Interviewer: What is the target, and where does the binder sit?

Designer: It is the monooxygenase YdhR, from Pseudomonadota. An 83-residue minibinder covers one of its helices and pairs with a neighbouring strand. All structures and outcomes here are computed predictions, not laboratory measurements.

Interviewer: The target sequence is: MTFALLQVDFPFSGPWGQGLEGISHDLAADIASEPGLRWKIWTECQDQRVAGGLYLFESHAFAEKYLLKHSKRLADFGVQDLRAIIFDVNDALTAMTRGPI

The starting binder is: MKEITEEEVKELFRKAGGVKVYMFKEEGMIAFAFPGISEEDNKFYLVFALPDDRYVLVEVPSENLSKEEIKKLMRKAVEEMKK

The two are predicted to dock like this:
Amino acid sequence: MTFALLQVDFPFSGPWGQGLEGISHDLAADIASEPGLRWKIWTECQDQRVAGGLYLFESHAFAEKYLLKHSKRLADFGVQDLRAIIFDVNDALTAMTRGPI
Amino acid sequence: MKEITEEEVKELFRKAGGVKVYMFKEEGMIAFAFPGISEEDNKFYLVFALPDDRYVLVEVPSENLSKEEIKKLMRKAVEEMKK
């Protein structure tokens, strides 16, 4: 099994913390049912005005499909541009450091 | 400019060291900008995803295009796909 990690970030002007939770509840529920997704870590950096996420997918194919599909719909959510990288996961090193794979 | 398949776009995701995605909400389109695919020939690519699910590949000399420059190329890609 070759896990893929999708790393995404984008400019974001808020809200942050509990405010982000409020506006993102339904989106988070939808993401939780994404095919091949094992988990997402939601990231935010208020000082740099950047939000994003780290997504562990069961394969590169799931990650690629999600990025293509999700990018087409993110304009309606208000995202203007984003950066993304799909990484291989080093299973052995991740296990040694207790990464959740 | 060249029309490419969805599978060819996914291959670019695999080969590149990342992707920057630009969203053009009013036009219903997005652009994928692929940095660093080949260091030796300094080729960079934009892929425009059109509203009708076609993809247009554009080779560009730099990964440092402004969003306005990308929008101009997007307009050319739309015109090219009209014949």
């Amino acid at each position: 099994m070759t896990f893929a990690l999708l790393q995404v970030d984008f400019p974001f002007s808020g809200p942050w913390g509990q405010g982000l939770e409020g506006i993102s509840h339904d989106l988070a529920a939808d993401i939780a049912s994404e095919p091949g997704l094992r988990w997402k870590i939601w990231t935010e950096c208020q000082d740099q005005r950047v939000a994003g996420g780290l997504y562990l997918f069961e394969s590169h194919a799931f990650a690629e499909k999600y990025l293509l599909k999700h990018s087409k719909r993110l304009a309606d959510f208000g995202v203007q541009d984003l950066r993304a990288i799909i990484f291989d996961v080093n299973d052995a090193l991740t296990a040694m450091t207790r990464g959740p794979i | 400019m060249k029309e490419i398949t969805e599978e060819e776009v996914k291959e670019l995701f695999r080969k590149a060291g990342g992707v920057k995605v630009y969203m053009f909400k009013e036009e219903g389109m997005i652009a994928f900008a692929f940095p660093g695919i080949s260091e030796e020939d300094n080729k960079f690519y934009l892929v425009f995803a059109l509203p009708d699910d076609r993809y247009v590949l554009v080779e560009v000399p730099s990964e440092n295009l402004s969003k306005e420059e990308i929008k101009k190329l997007m307009r050319k890609a739309v015109e090219e796909m009209k014949k």

Each mutant is compared with the parent, the best binder so far. What does V19I do?

Designer: Predicted affinity increases, and this becomes the parent. On the binder's first strand, isoleucine keeps valine's backbone hydrogen bond and packing with target Ala84. Elsewhere, binder Lys20 gains contact with target Leu82, while binder Tyr55 loses a hydrogen bond to target Lys72. The contacts don't clearly explain the gain.

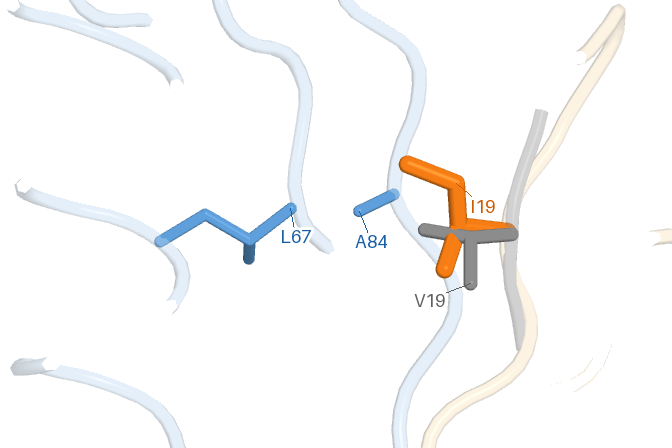
V19I beside target Leu67 and Ala84, with the old side chain gray, the new one orange and target residues blue. Only one of the repeated predictions is pictured each time, with dashes for its possible hydrogen bonds; the text counts only contacts that most of the models share.

Interviewer: What about G18E+K20R?

Designer: Computed binding goes up, so both mutations stay. In a binder loop, Glu18 rests against target Ile85, which glycine only grazes. Arg20 gives up lysine's salt bridge to target Asp81 and lies near the similarly charged target Arg83. The added packing may outweigh that, but neither mutation is isolated.

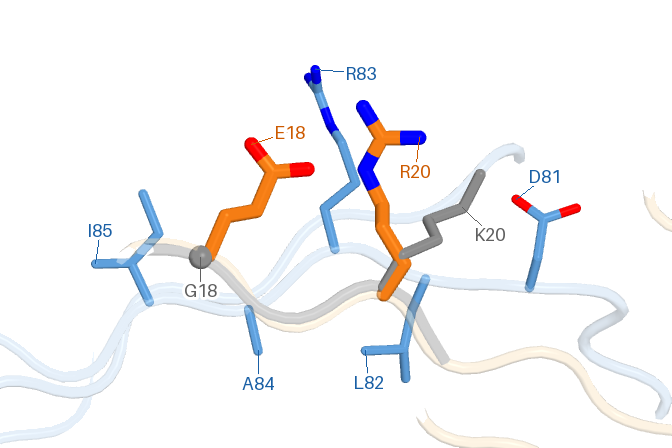
G18E+K20R along the target segment from Asp81 to Ile85.

Interviewer: And M23Y, further along the first strand?

Designer: Predicted affinity is about the same, and the parent stays. Tyrosine keeps the backbone hydrogen bond to target Gln80, adds one to target Ser71's backbone, and trades target Leu82 for Leu74. Binder Lys67 loses its bond to Gln80, so gains and losses may cancel.

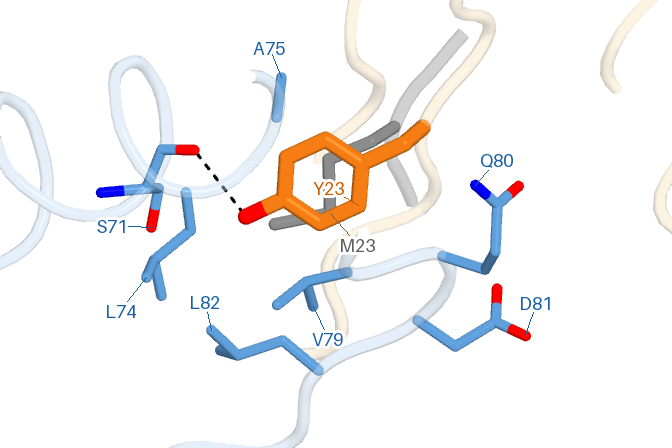
M23Y among target Ser71, Leu74, Gln80 and Leu82.

Interviewer: How does K10L+K25P+L46Q fare?

Designer: It is predicted to bind better and becomes the parent. On the binder's first helix, Leu10 keeps lysine's contacts with target Glu64 and Lys65 and also reaches target Leu68. Pro25, in a loop, and Gln46, in the third strand, have no lasting contact with the target. Hydrophobic packing between the leucines is a plausible cause, though all three changes arrive together.

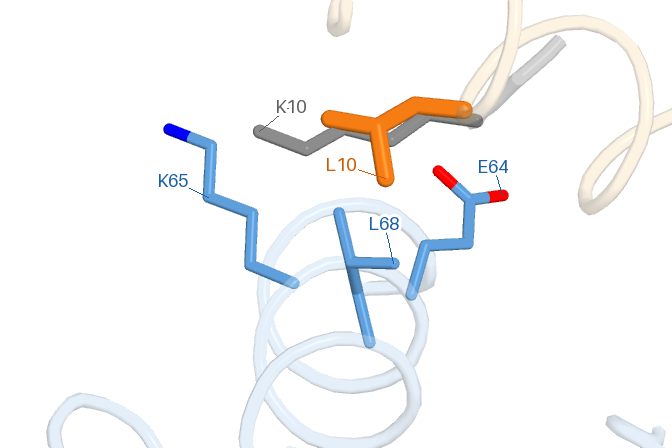
K10L facing target Glu64, Lys65 and Leu68.

Interviewer: What happens with I30L+N42G?

Designer: Predicted affinity increases, and both are carried forward. Leu30, on the binder's second strand, lies against target Ser71 and Lys72 just as isoleucine does, while loop position 42 stays off the interface. Leucine might fit better, or glycine might ease the loop, but the contacts leave this unexplained.

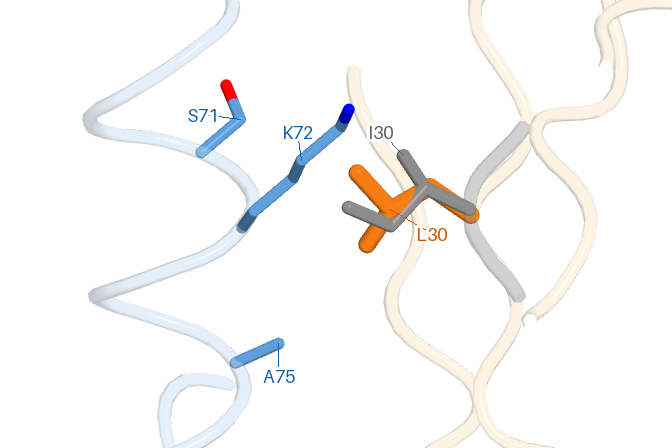
I30L beside target Ser71, Lys72 and Ala75.

Interviewer: And R20L+V21K?

Designer: This mutant is predicted to bind more weakly and is dropped. Leu20 still touches target Arg83. Lys21 keeps the backbone pairing with target Leu82 and adds hydrogen bonds to target Ser71 and the Leu67 backbone, but binder Asp53 loses its salt bridge to target Lys72. Tucking a charge into valine's hydrophobic spot may cost more than those bonds repay.

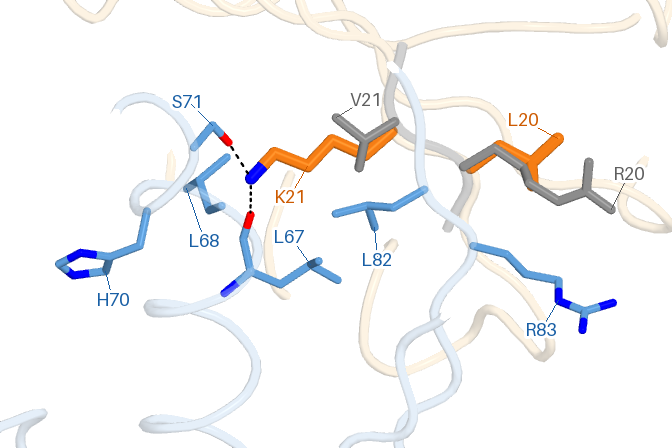
R20L+V21K with target Leu67, Ser71, Leu82 and Arg83.

Interviewer: What does M23Y+I37V give?

Designer: Computed binding holds level, so neither is kept. Tyr23 again bonds to target Ser71's backbone and reaches target Leu74 instead of Leu82. Binder loop position 37 makes no stable target contact with either side chain.

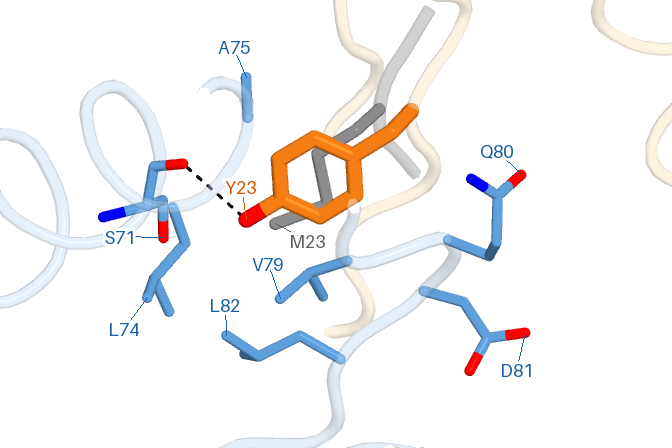
M23Y near target Ser71, Leu74, Val79 and Leu82.

Interviewer: How about L10A?

Designer: Computed binding goes down, and the parent keeps Leu10. Leucine lies across target Glu64 and Leu68, whereas alanine only brushes Glu64. This suggests the position needs enough nonpolar bulk to reach Leu68.

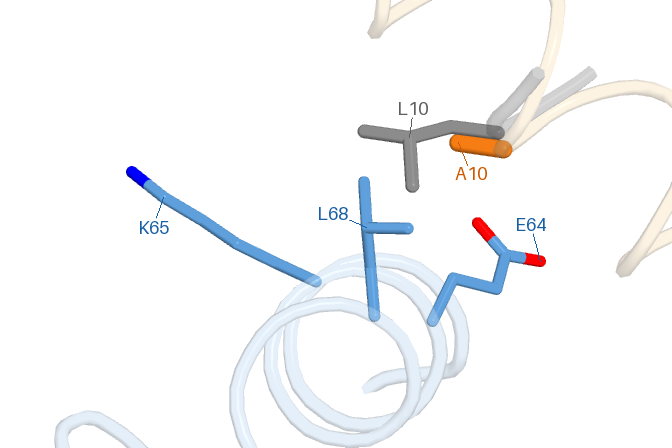
L10A opposite target Glu64, Lys65 and Leu68.

Interviewer: And M23Y alone on this parent?

Designer: It is predicted to bind about equally well, so Met23 remains. Both side chains cover target Ala75 and Val79, and tyrosine's extra hydrogen bond to target Ser71 brings no evident benefit. The patch seems to accept either large, mostly nonpolar group.

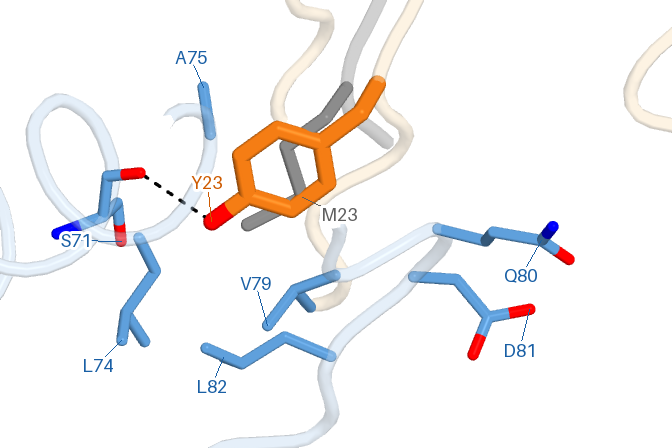
M23Y against target Ser71, Ala75, Val79 and Gln80.

Interviewer: What comes of R14D+I19M?

Designer: Predicted affinity hardly moves, and the parent stands. On the binder's first helix, Asp14 replaces arginine's salt bridge to target Glu64 with a like charge. Met19 keeps the backbone bond to target Ala84 but shifts its packing from target Leu67 to Ile86. Binder Gly17 gains a backbone bond to Ile86, which may offset the lost bridge.

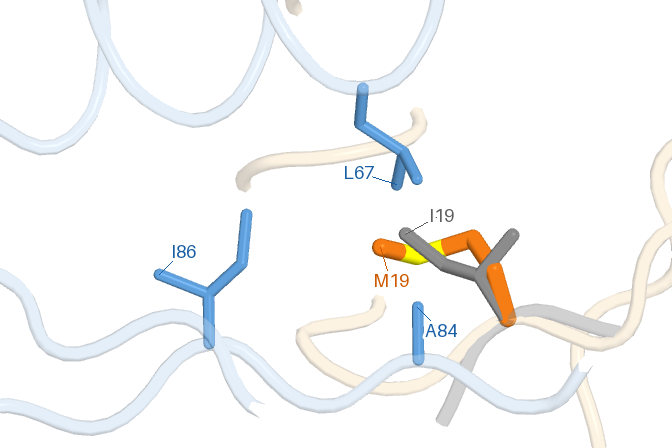
I19M with target Leu67, Ala84 and Ile86.

Interviewer: And R14N+I19W+M23H?

Designer: That combination is predicted to bind worse and is set aside. Asn14 offers target Glu64 a hydrogen bond in place of the salt bridge, and binder Leu10 loses touch with Glu64. Trp19 spreads onto target Ala84, Ile85 and Ile86. His23 bonds to the backbones of target Ser71 and Val79 but loses methionine's packing with Asp81 and Leu82. Bulk at 19 or polarity at 23 could contribute, but the effects can't be separated.

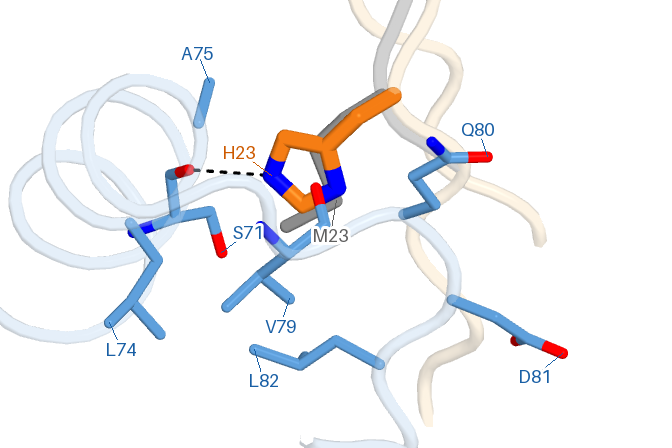
M23H among target Ser71, Val79, Asp81 and Leu82.

Interviewer: What about E6L+V21F+Y55Q?

Designer: Predicted affinity decreases sharply, so the parent stays. There, binder Glu6 on the first helix and Tyr55 on the fourth strand both touch target Leu68, and Val21 meets target Leu82. The mutant can't be placed reliably on the target, so its contacts are unknown. Crowding by phenylalanine and loss of the tyrosine ring are possible causes.

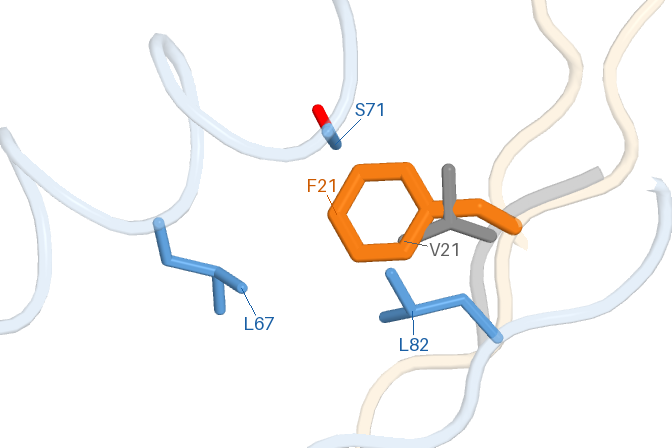
V21F with target Leu67, Ser71 and Leu82.

Interviewer: How does L10A+R14M do?

Designer: Computed binding goes down a long way, and neither mutation is kept. Ala10 loses target Leu68, while Met14 loses target His60 and the salt bridge to Glu64. The drop exceeds that of L10A alone. Since the Asp14 mutant manages without the bridge, Arg14 may matter most when the helix's hydrophobic contact is weakened.

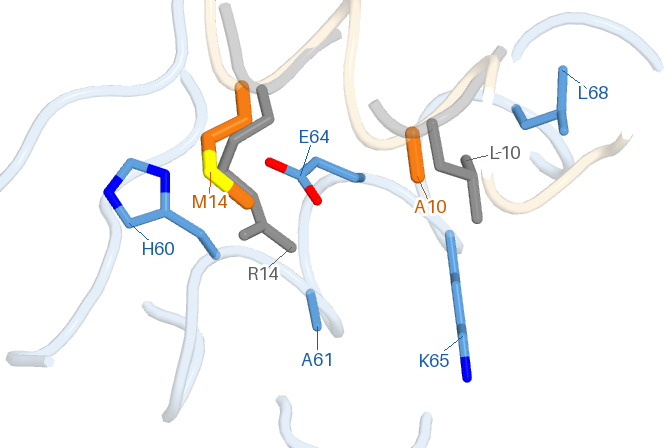
L10A+R14M facing target His60, Glu64 and Leu68.

Interviewer: And F13Y+L30D+D53V?

Designer: It is predicted to bind far more weakly and is discarded. On the first helix, Tyr13 keeps target Glu64 and Leu67 but loses Leu68. Asp30 scarcely reaches target Lys72, and Val53, on the fourth strand, can't form aspartate's salt bridge with it. Binder Tyr55's hydrogen bond to Lys72 also disappears. Disturbing the contacts around both Leu68 and Lys72 probably explains the size of the loss.

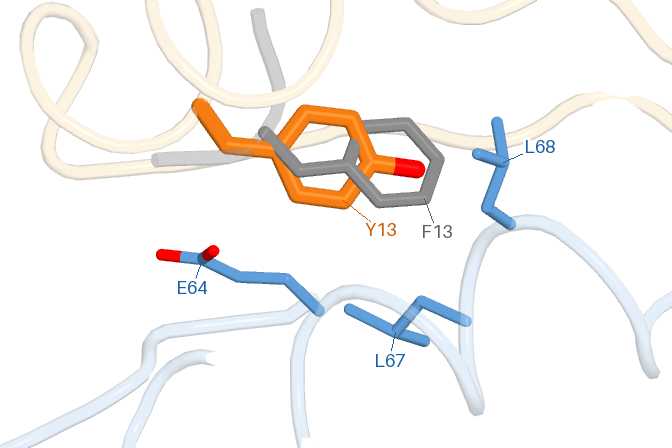
F13Y beside target Glu64, Leu67 and Leu68.

Interviewer: What does R20D do?

Designer: There is little change in predicted affinity, so Arg20 remains. Aspartate removes the like charge beside target Arg83 but also most of the packing there. Binder Gly17 gains a backbone bond to target Ile86, while binder Tyr22 loses contact with target Asp81. Charge at position 20 doesn't seem decisive.

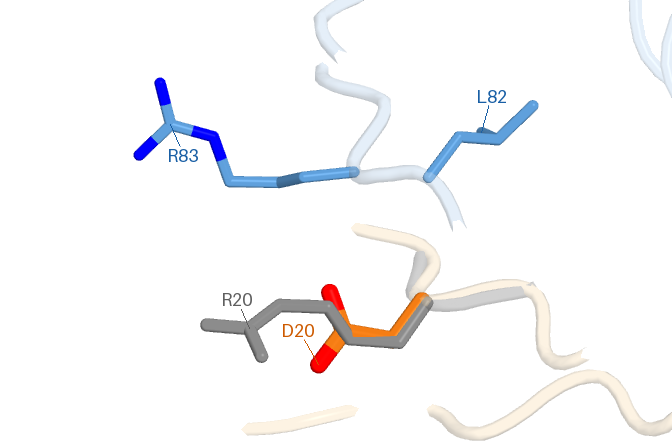
R20D near target Leu82 and Arg83.

Interviewer: And Y55G?

Designer: Predicted affinity decreases, and the parent keeps Tyr55. Tyrosine leans on target Leu68 and hydrogen-bonds to target Lys72, and glycine does neither. Its flexibility may also loosen the binder's strand.

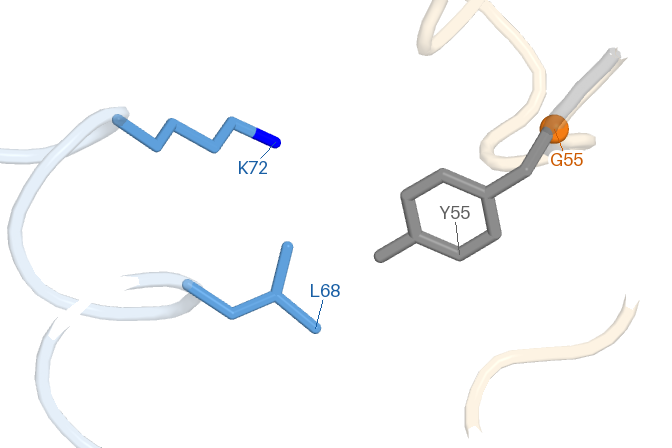
Y55G with target Leu68 and Lys72.

Interviewer: What about R14K+I19V+R20L?

Designer: Computed binding is essentially unchanged, and the parent stays. Lys14 touches target Glu64 without arginine's salt bridge or its contact with target His60. Val19 retains target Leu67 and Ala84, and Leu20 rests on target Arg83 without a like charge. Binder Gly17 again bonds to target Ile86, perhaps compensating for the bridge.

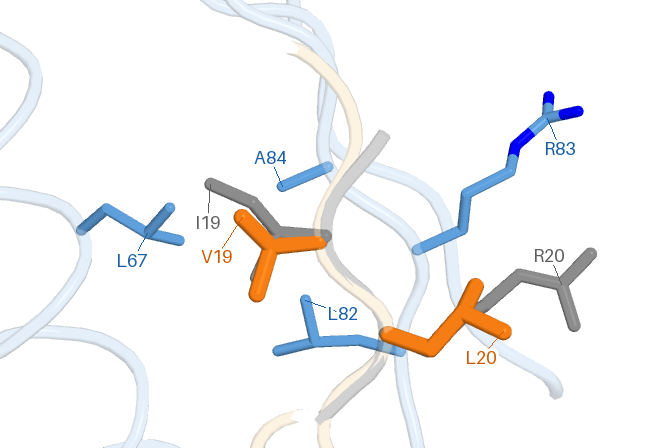
I19V+R20L with target Leu67, Leu82, Arg83 and Ala84.

Interviewer: Which design is best overall?

Designer: The one carrying K10L+G18E+V19I+K20R+K25P+I30L+N42G+L46Q. It is predicted to bind far better than the start, with a confidently modelled interface.

Its sequence is: MKEITEEEVLELFRKAGEIRVYMFPEEGMLAFAFPGISEEDGKFYQVFALPDDRYVLVEVPSENLSKEEIKKLMRKAVEEMKK

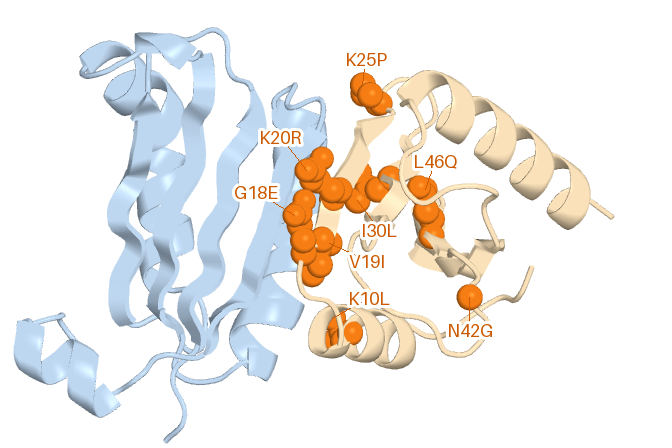
The whole final complex, with the target pale blue, the binder pale orange and side chains that differ from the start as orange spheres.

Interviewer: So what does this target want from a binder?

Designer: The predictions favor a strand whose positions 19, 21 and 23 pair through the backbone with target Ala84, Leu82 and Gln80. They favor a medium hydrophobic residue at 19, valine at 21, and methionine or tyrosine at 23, while position 20 is permissive.

Along the target helix, they favor surrounding Leu68 with binder Leu10, Phe13, Phe32 and Tyr55, and holding target Lys72 with nonpolar Leu30, acidic Asp53 and a hydrogen bond from Tyr55. Binder Arg14's bridge to target Glu64 looks useful but sometimes replaceable.

They disfavor shrinking binder positions 10 or 55. Judging only from combined mutations, they also argue against charge or bulk at 21, and against putting an acid at 30 while removing the one at 53.